The target was a bacterial protein containing a carboxymuconolactone decarboxylase-like domain. Its binding site spanned several helices and neighbouring loops, where exposed phenylalanines formed a hydrophobic patch edged by polar and charged side chains.

Target sequence: MARLCAVNLQRETPMSDLPQPDASLFGDIAPKFAQLTDEVLFADLWQRPALSPRERSLVTVAALVALYRPQQLPFHLSRALDNGLRHDELAEAIAHLAFYAGWPCAASALPLLRAATASAA

The binder was a nanobody (VHH) with this starting sequence: QVQLVETGGGLVQAGGSLRLSCAASGSTSSIVRVGWFRQAPGKEREFVATIEWISGNTYYADSVKGRFTISRDNGKNMVYLQMHSLKPEDTAIYYCAAFGFPFGSDSNEFNYWGQGTQVTVSS

Predicted structure:
């Protein structure tokens, strides 16, 4: 929800036409869901030592590819790269999944992997 | 939700140096990368530098390579932009931005933004 107008009357110096709110849509309409995501999923579960962050990223990406969740893949592919998975490892995992979860979901994930590795673009 | 606050802006003469700081708070466990952007009056916002949150890999716009350094303090949620050899063309509002969990958006772009800090480089 990045809609908005220039209601900031010189108290701040935001970007021209794009006020800041938005990227976090669930926080305004589903605050409990946002709270659980932040406090339980990312701040607790992802921090548990039984799996490393790298391993958790691989499991997460695999599930999102297999269940055809392209809206959530860009973030988790970027997180996987940040957690130490290489582009070639992620491409290999996607190719592997084509044989277990179906070719179309794997093929749909590859452009998202390319976009995630384009860090400054 | 991630909140970002920039500090360290100010007036500096050409050839001078300045260090900007960005404090991240809130749900920082979902941050993947942090970056700096800038916007001069009448111009579009432009990319300056980015750092991956865990790996520490950095990337720079060509216009600032060799002059600016982005870094992160280990153990703190602080990101810095060290600016050297400043030019009048670097005058802009500098924004800290983060890519964190988008809560339903499928964006792979920066989705959390600070309010900006002014940097003015005089001749």
């Amino acid at each position: 929800m990045a809609r908005l107008c220039a209601v900031n009357l010189q108290r701040e110096t935001p970007m021209s036409d794009l006020p800041q709110p938005d990227a976090s849509l669930f926080g305004d309409i589903a605050p409990k869901f946002a709270q659980l995501t932040d406090e339980v999923l990312f701040a607790d579960l992802w921090q548990r030592p039984a799996l490393s962050p790298r391993e958790r990223s691989l499991v997460t990406v695999a599930a999102l590819v297999a269940l055809y969740r392209p809206q959530q893949l860009p973030f988790h592919l970027s997180r996987a790269l940040d957690n130490g998975l290489r582009h070639d490892e992620l491409a290999e995992a996607i190719a592997h999944l084509a044989f277990y979860a179906g070719w179309p979901c794997a093929a749909s994930a590859l452009p998202l992997l390319r976009a995630a590795t384009a860090s400054a673009a | 939700q991630v909140q970002l606050v920039e500090t360290g802006g100010g007036l500096v003469q050409a050839g001078g140096s300045l260090r900007l700081s960005c404090a991240a708070s809130g749900s920082t466990s979902s941050i993947v990368r942090v970056g700096w952007f800038r916007q001069a009056p009448g111009k579009e916002r432009e990319f300056v530098a980015t750092i991956e949150w865990i790996s520490g890999n950095t990337y720079y716009a060509d216009s600032v390579k060799g002059r600016f350094t982005i870094s992160r303090d280990n153990g703190k949620n602080m990101v810095y932009l060290q600016m050297h050899s400043l030019k009048p063309e670097d005058t802009a509002i500098y924004y800290c931005a983060a890519f964190g969990f988008p809560f339903g958006s499928d964006s792979n772009e920066f989705n959390y933004w600070g309010q900006g800090t002014q940097v003015t480089v005089s001749s």

Residues are numbered sequentially along each chain, not by an antibody convention. All structures and outcomes here were computed rather than measured, so experiments might show something different.

At the start, the binder's third recognition loop, CDR3, covered target Phe42 and Phe75. CDR1 lay against target Asp38 and Arg79, and the CDR2 backbone hydrogen-bonded to target Asp82. Each variant was made from the best design so far, called the incumbent, and compared with it.

## Variant 1: Phe99Tyr, Gly100Val

Both changes fell in CDR3, where Phe99 rested against target Phe75 and Ser78, and Gly100 grazed Phe75. Carrying them, the binder was predicted to interact far more weakly than the starting design, which remained the incumbent.

No reliable binding arrangement emerged. Valine may have crowded the loop or restricted a backbone shape open to glycine, but its effect could not be separated from the tyrosine's.

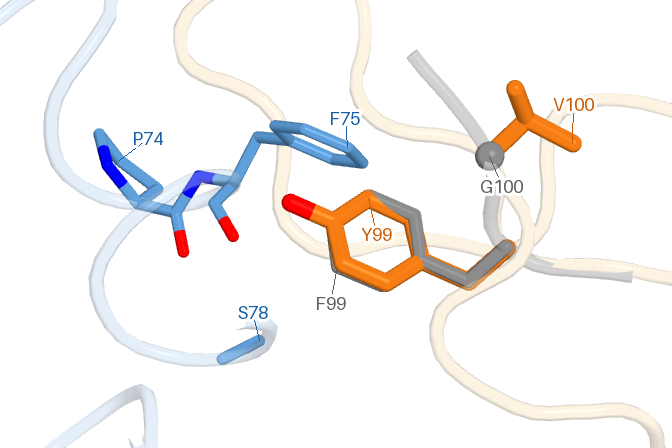
Phe99Tyr and Gly100Val overlaid on the earlier pose, with old side chains gray, new ones orange, and target Pro74, Phe75 and Ser78 blue. Each close-up shows one of several predicted models, with close polar atoms joined by dashes; the discussion ignores those that don't recur across predictions.

## Variant 2: Ser30Leu, Phe101Thr, Asn111Tyr

Ser30 in CDR1 touched target Phe42. In CDR3, Phe101 sat among target Thr37, Phe42 and Phe75, while Asn111 brushed target Asp22 and Ala23. The prediction was that these changes greatly weakened binding, and they were dropped.

The new contacts were uncertain. A small, polar threonine probably could not replace a ring that met two target phenylalanines.

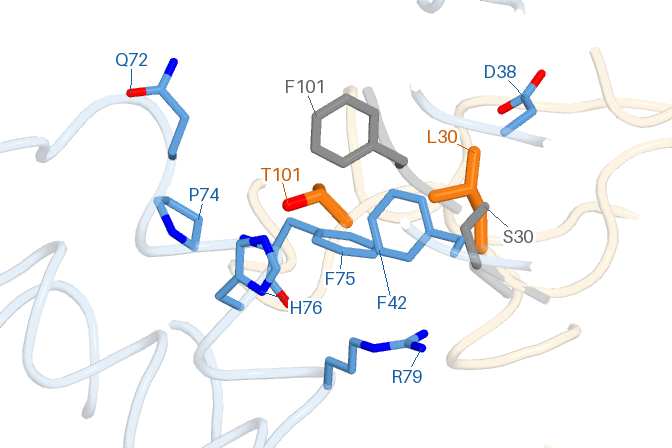
Ser30Leu and Phe101Thr overlaid on the earlier pose, near target Asp38, Phe42 and Phe75.

## Variant 3: Ser30Asp, Phe103Met, Gly104Pro

Ser30 lay against target Phe42. In CDR3, Phe103 contacted target Ser24, Phe26, Ala34, Thr37 and Asp38, and Gly104 skimmed Phe26. With the changes in place, predicted binding fell sharply, and the incumbent stayed.

The binder could not be placed with confidence. Aspartate may have been repelled by target Asp38, or proline may have distorted CDR3.

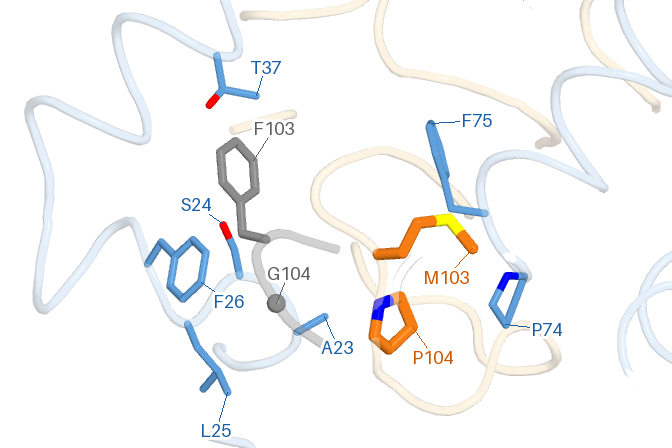
Phe103Met and Gly104Pro overlaid on the earlier pose, near target Ser24, Phe26 and Thr37.

## Variant 4: Phe99Tyr, Phe101Tyr

Each change added a hydroxyl to a CDR3 ring. Phe99 had met target Phe75 and Ser78, and Phe101 target Thr37, Phe42 and Phe75. As modelled, this variant bound the target better, and it became the incumbent.

Both rings kept their partners. Tyr99 added a hydrogen bond to the backbone of target Phe75, and Tyr101 one to target Gln72. The binder shifted, bringing Phe103 onto target Leu25. Adding polar bonds without sacrificing packing probably helped, though neither tyrosine was tested alone.

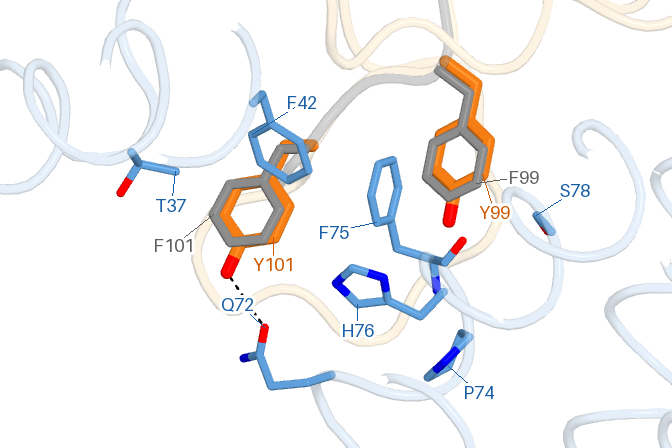
Phe99Tyr and Phe101Tyr with target Phe42, Gln72, Phe75 and Ser78.

## Variant 5: Ser30Arg, Asn108Gly

Ser30 still touched target Phe42, while Asn108 in CDR3 made glancing contacts that included target Pro74, Ser78 and Ser119. Once changed, the binder was predicted to hold the target much more loosely, so the pair was set aside.

No dependable complex showed which change was responsible. Glycine may have made CDR3 too flexible.

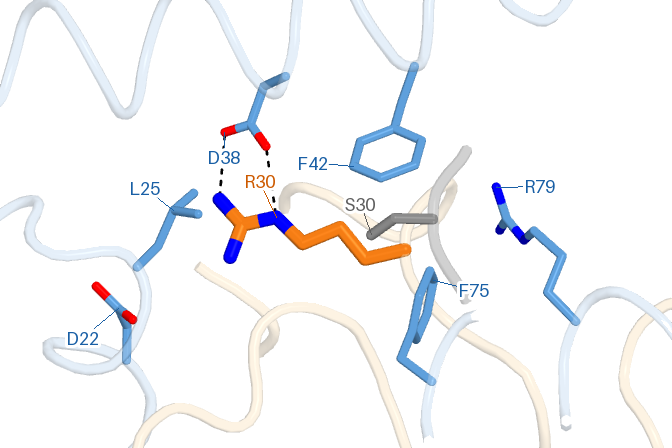
Ser30Arg with target Asp22, Leu25, Asp38 and Phe42.

## Variant 6: Ser105Arg, Asn108Asp

These CDR3 residues made only light contact, Ser105 with target Gln71 and Asn108 with the surface around target Ser78. Binding was expected to decrease steeply relative to the incumbent, which was retained.

The binder's position was unresolved, and the faint original contacts did not explain the loss. Two new charges might have altered the loop's shape.

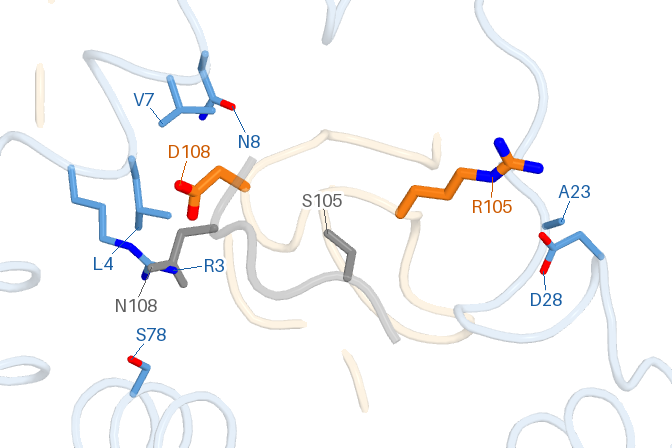
Ser105Arg and Asn108Asp with target Arg3, Leu4, Asp28 and Ser78.

## Variant 7: Glu52Phe, Tyr101Phe, Ser105Ala

Glu52 in CDR2 sat near the like charge of target Asp82. Tyr101 lay in the hydrophobic patch and bonded to target Gln72, and Ser105 grazed target Gln71. Carrying these changes, the binder formed a far weaker predicted interaction than the incumbent and was discarded.

No trustworthy contacts emerged. Any relief of charge repulsion was apparently outweighed, perhaps by the bulk of Phe52 or the combined loss of polar groups.

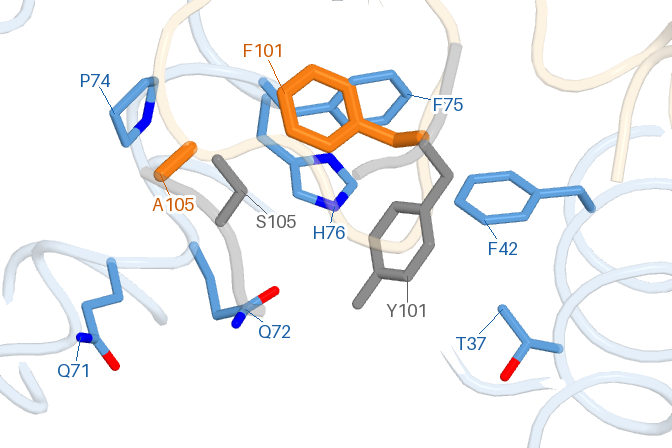
Tyr101Phe and Ser105Ala overlaid on the earlier pose, near target Phe42, Gln71 and Gln72.

## Variant 8: Tyr99Phe, Phe103Tyr, Asp106Leu

Within CDR3, Tyr99 bonded to the backbone of target Phe75, Phe103 met target Leu25, Phe26, Ala34 and Thr37, and Asp106 had no lasting partner. The calculation suggested that the changes severely weakened binding, and none was kept.

The complex was poorly defined. Phe99 necessarily lacked the bonding hydroxyl, while Tyr103 may have pushed one into largely nonpolar surroundings.

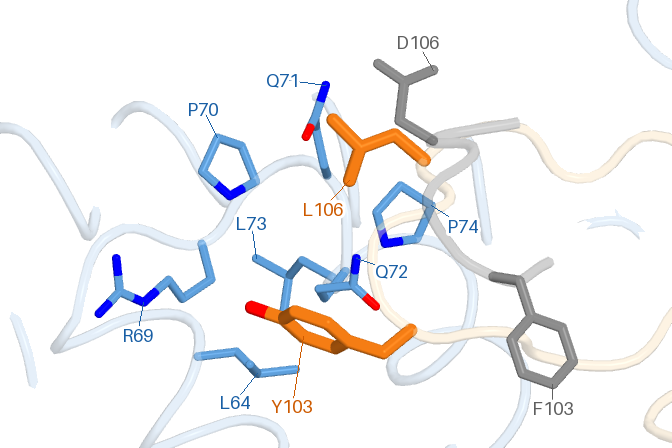
Phe103Tyr and Asp106Leu overlaid on the earlier pose, with target Pro70, Gln71 and Pro74.

## Variant 9: Ser30Tyr, Phe110Gly

Ser30 contacted target Phe42, whereas Phe110 in CDR3 made no consistent target contact. With both changes in place, computed binding dropped far below the incumbent's, and they were rejected.

No clear binding mode was found. Tyrosine may have fitted poorly, or Phe110 may have supported CDR3 from within the nanobody, as a residue can without touching the target.

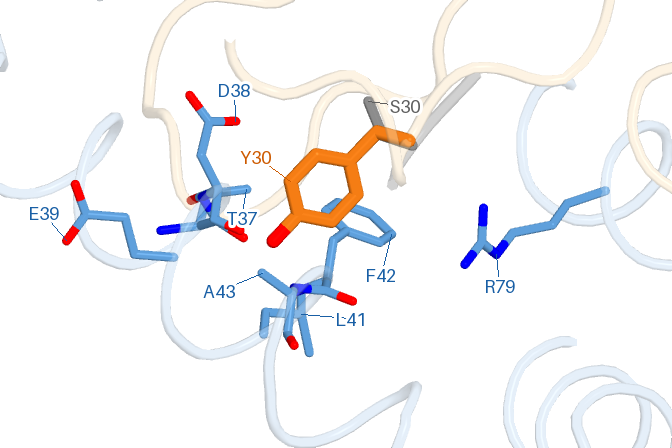
Ser30Tyr overlaid on the earlier pose, near target Asp38, Phe42 and Arg79.

## Variant 10: Ser27Gly, Trp53Met

Ser27 in CDR1 touched and hydrogen-bonded to target Asp38, and the backbone of Trp53 in CDR2 bonded to target Asp82. In the model, this variant bound much worse, leaving the incumbent in place.

Gly27 and Met53 only grazed those aspartates. Losing hydrogen bonds in two separate loops was the likely cost, and Met53 illustrated that even a backbone bond can disappear when side chains change.

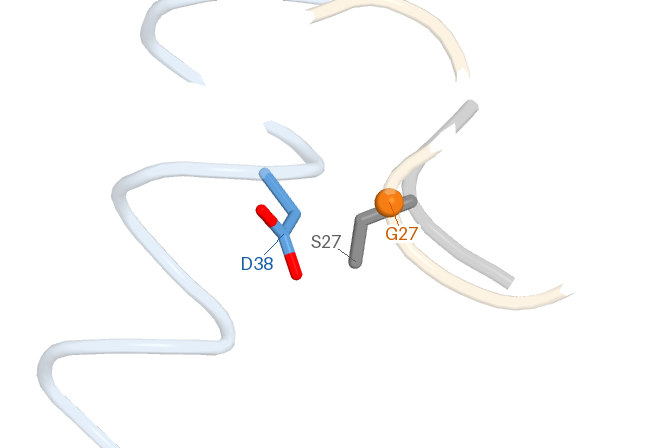
Ser27Gly beside target Asp38.

## Variant 11: Ser30Arg, Phe103Ile

Ser30 rested on target Phe42, and Phe103 on target Leu25, Phe26, Ala34 and Thr37. Once both were replaced, the binder was predicted to bind more tightly, and this variant became the incumbent.

Arg30 formed salt bridges with target Asp22 and Asp38 and lay against Leu25 and Phe42. Ile103 nestled against target Leu25, Phe26 and Phe33, its backbone bonding to that of target Ser24. As the binder shifted, Arg33 and Asn111 gained hydrogen bonds to target Ser78 and Ser24 respectively, and Tyr101 reached target Leu25, while Ser27 and Ser29 lost some packing.

Arginine's long stem and positive tip seemed suited to the acidic edge of a hydrophobic patch. Yet variant 5 had carried it too, so any benefit apparently depended on the accompanying change.

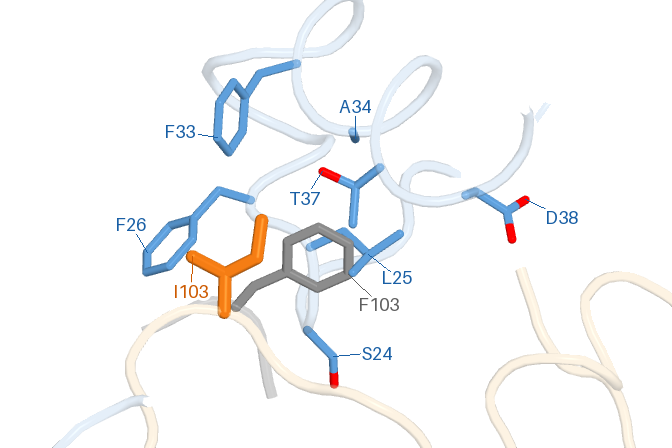
Phe103Ile with target Ser24, Leu25, Phe26 and Phe33.

## Variant 12: Ser29Arg, Asp106Tyr

Ser29 in CDR1 bonded through its backbone to target Arg79, and Asp106 now brushed target Gln71 and Pro74. Binding was expected to decrease greatly relative to the incumbent, so neither change was carried forward.

Arg29 kept the bond and reached target Phe42, Ala43 and Gln47, while Tyr106 met target Pro70 and Gln71. However, the binder moved, breaking CDR3 hydrogen bonds from Asn111 to target Ser24 and from Tyr112 to target Asp22. The added packing apparently did not compensate.

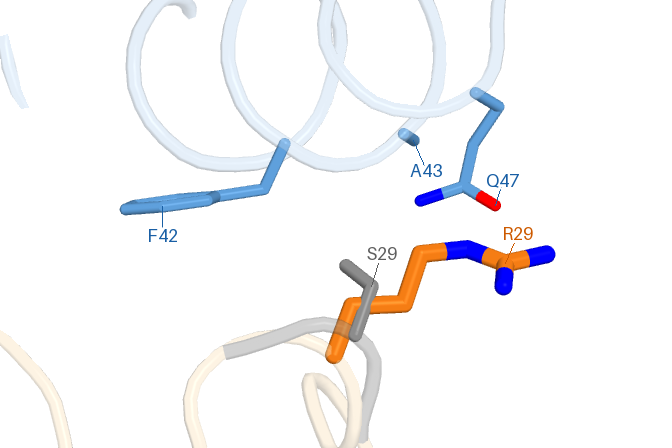
Ser29Arg with target Phe42, Ala43 and Gln47.

## Variant 13: Arg30Tyr, Gly100Asp

Arg30 bridged target Asp22 and Asp38, and Gly100 skimmed target Phe75. Carrying these changes, the binder had a much weaker modelled interaction, and the incumbent stood.

Its placement was unreliable. Tyrosine could not preserve the salt bridges, and aspartate probably brought a charge against the hydrophobic patch, so either could have hurt.

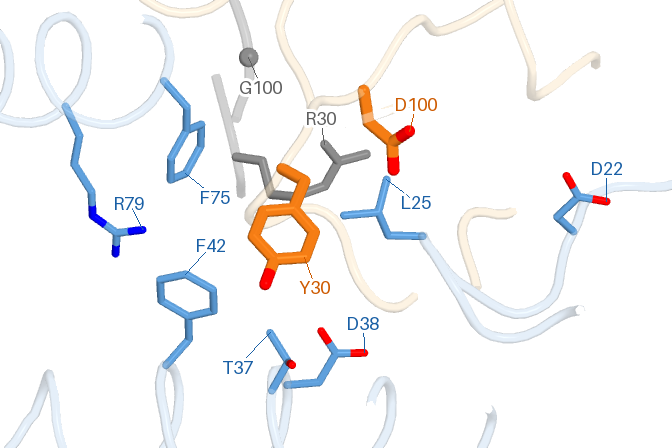
Arg30Tyr and Gly100Asp with target Asp22, Asp38 and Phe75.

## Variant 14: Ser55Gln, Ile103Arg, Gly104Leu

The backbone of Ser55 in CDR2 bonded to target Asp82. Ile103 met target Leu25, Phe26 and Phe33, and Gly104 grazed target Gln71 and Gln72. The forecast was for drastically weakened binding, and the changes were dropped.

New contacts could not be assigned. Arginine probably suited the nonpolar neighbours of position 103 poorly, and leucine may have strained the loop.

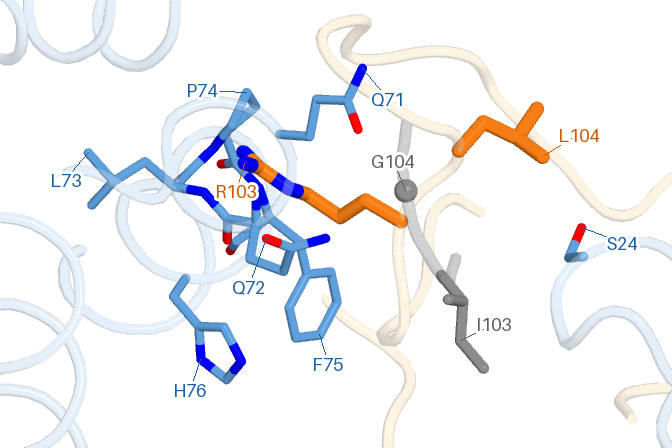
Ile103Arg and Gly104Leu overlaid on the earlier pose, with target Ser24, Gln71 and Gln72.

## Variant 15: Ser29Thr, Gly100Asn, Ser105Gly

Ser29 made its backbone bond to target Arg79, Gly100 lightly touched target Phe75, and Ser105 brushed target Gln71 and Pro74. With the changes in place, predicted binding fell a long way, and the incumbent was kept.

No convincing complex formed. Valine, aspartate and now asparagine at position 100 had all accompanied large losses, suggesting a need for glycine, though none was tested alone.

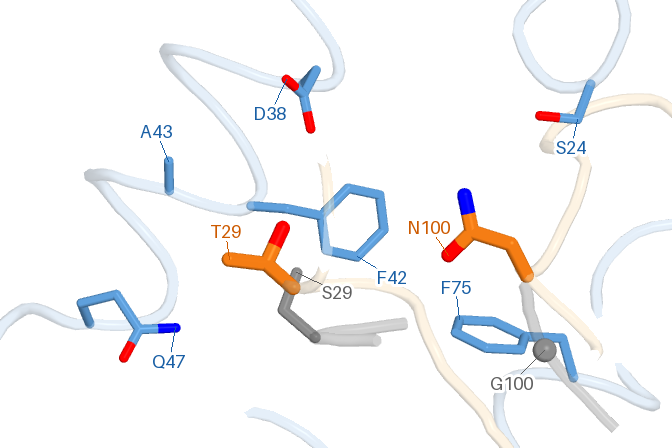
Ser29Thr and Gly100Asn with target Asp38, Phe42 and Phe75.

## Variant 16: Ile54Thr, Tyr59Gly, Tyr101Phe

In CDR2, Ile54 touched target Asp82 and bonded to it through the backbone, while Tyr59 leaned on target Ala120. Tyr101 contacted target Leu25, Thr37, Phe42 and Phe75 but no longer bonded to Gln72. By the calculation, this variant bound better, and it became the incumbent.

Thr54 added a hydrogen bond to target Asp82, and Phe101 kept the ring's packing. Gly59 scarcely reached the target, but Glu52 now met target Ala120 and bonded to the backbone of Ala121. Arg33 switched its bond from target Ser78 to the backbone of Ser119. Threonine's hydroxyl may have helped, as may the room left by Tyr59, but the credit could not be divided.

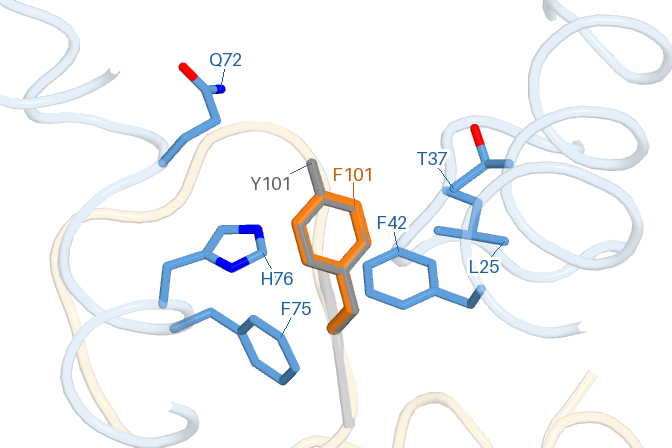
Tyr101Phe with target Leu25, Thr37, Phe42 and Phe75.

## Variant 17: Ser105Thr, Asp106Glu, Tyr112His

In CDR3, Ser105 now shared a backbone hydrogen bond with target Gln71, Asp106 grazed target Pro74, and Tyr112 touched and bonded to target Asp22. Binding was expected to decrease relative to the incumbent, which stayed.

Glu106 still grazed target Pro74, but Thr105 and His112 kept only faint contacts, and Asn111 lost its bond to target Ser24. These chemically modest changes probably cost predicted affinity through the missing hydrogen bonds.

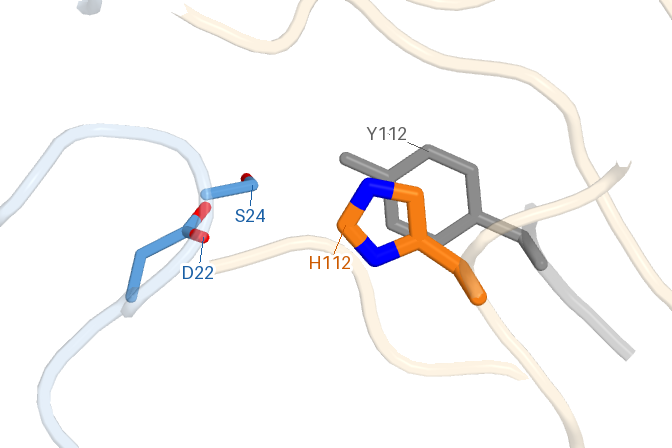
Tyr112His with target Asp22 and Ser24.

## Variant 18: Gly104Arg, Asn108Ser

Gly104 skimmed target Gln71 and Gln72, while Asn108 by now bonded to target Ser78 and rested on Ser119. Carrying both changes, the binder was predicted to interact far more weakly than the incumbent and was rejected.

The binding geometry was uncertain. Arginine may not have fitted where glycine had, and serine may have been too short to reach target Ser78.

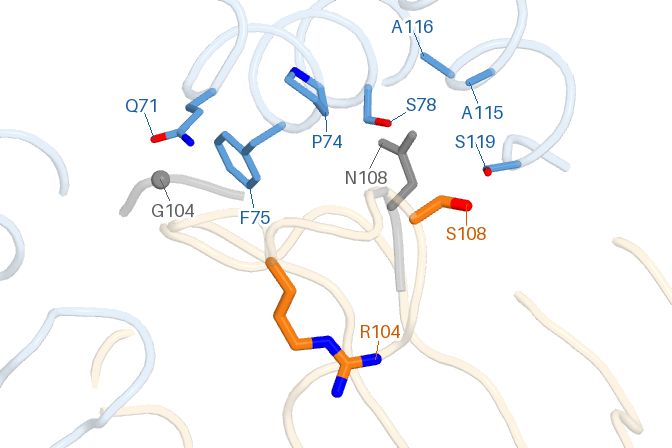
Gly104Arg and Asn108Ser overlaid on the earlier pose, with target Gln71, Ser78 and Ser119.

## What the predictions favored

Variant 16 was the best design overall, with far better predicted binding than the start. It carried Ser30Arg, Ile54Thr, Tyr59Gly, Phe99Tyr and Phe103Ile, with position 101 back at phenylalanine.

Final sequence: QVQLVETGGGLVQAGGSLRLSCAASGSTSRIVRVGWFRQAPGKEREFVATIEWTSGNTGYADSVKGRFTISRDNGKNMVYLQMHSLKPEDTAIYYCAAYGFPIGSDSNEFNYWGQGTQVTVSS

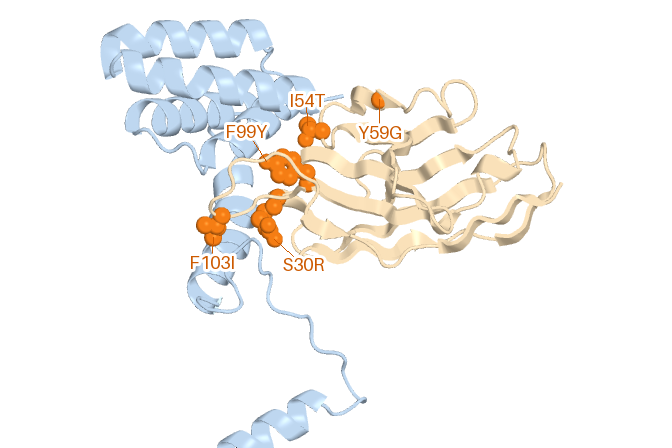
The final complex, with the target pale blue, the binder pale orange, and side chains that differ from the start as orange spheres.

At the centre, the predictions favored hydrophobic CDR3 side chains: tyrosine at 99 to cover and hydrogen-bond to target Phe75, an aromatic ring at 101 against target Phe42 and Phe75, and isoleucine at 103 against target Leu25, Phe26 and Phe33.

Around that core, they favored partners for the target's aspartates. Binder Arg30 paired with Asp22 and Asp38, supported by the hydroxyls of binder Tyr112 and Ser27, while Thr54 and the CDR2 backbone held target Asp82. Binder Asn108 and Asn111 supplied polar contacts to target serines, and position 59 did not need a large side chain.

Because changes always came in groups, these preferences remained inferences. The predictions argued against replacing binder Gly100 or Gly104, removing the ring at 101, putting a charge at 103, or gaining new packing at the expense of established hydrogen bonds along the rim.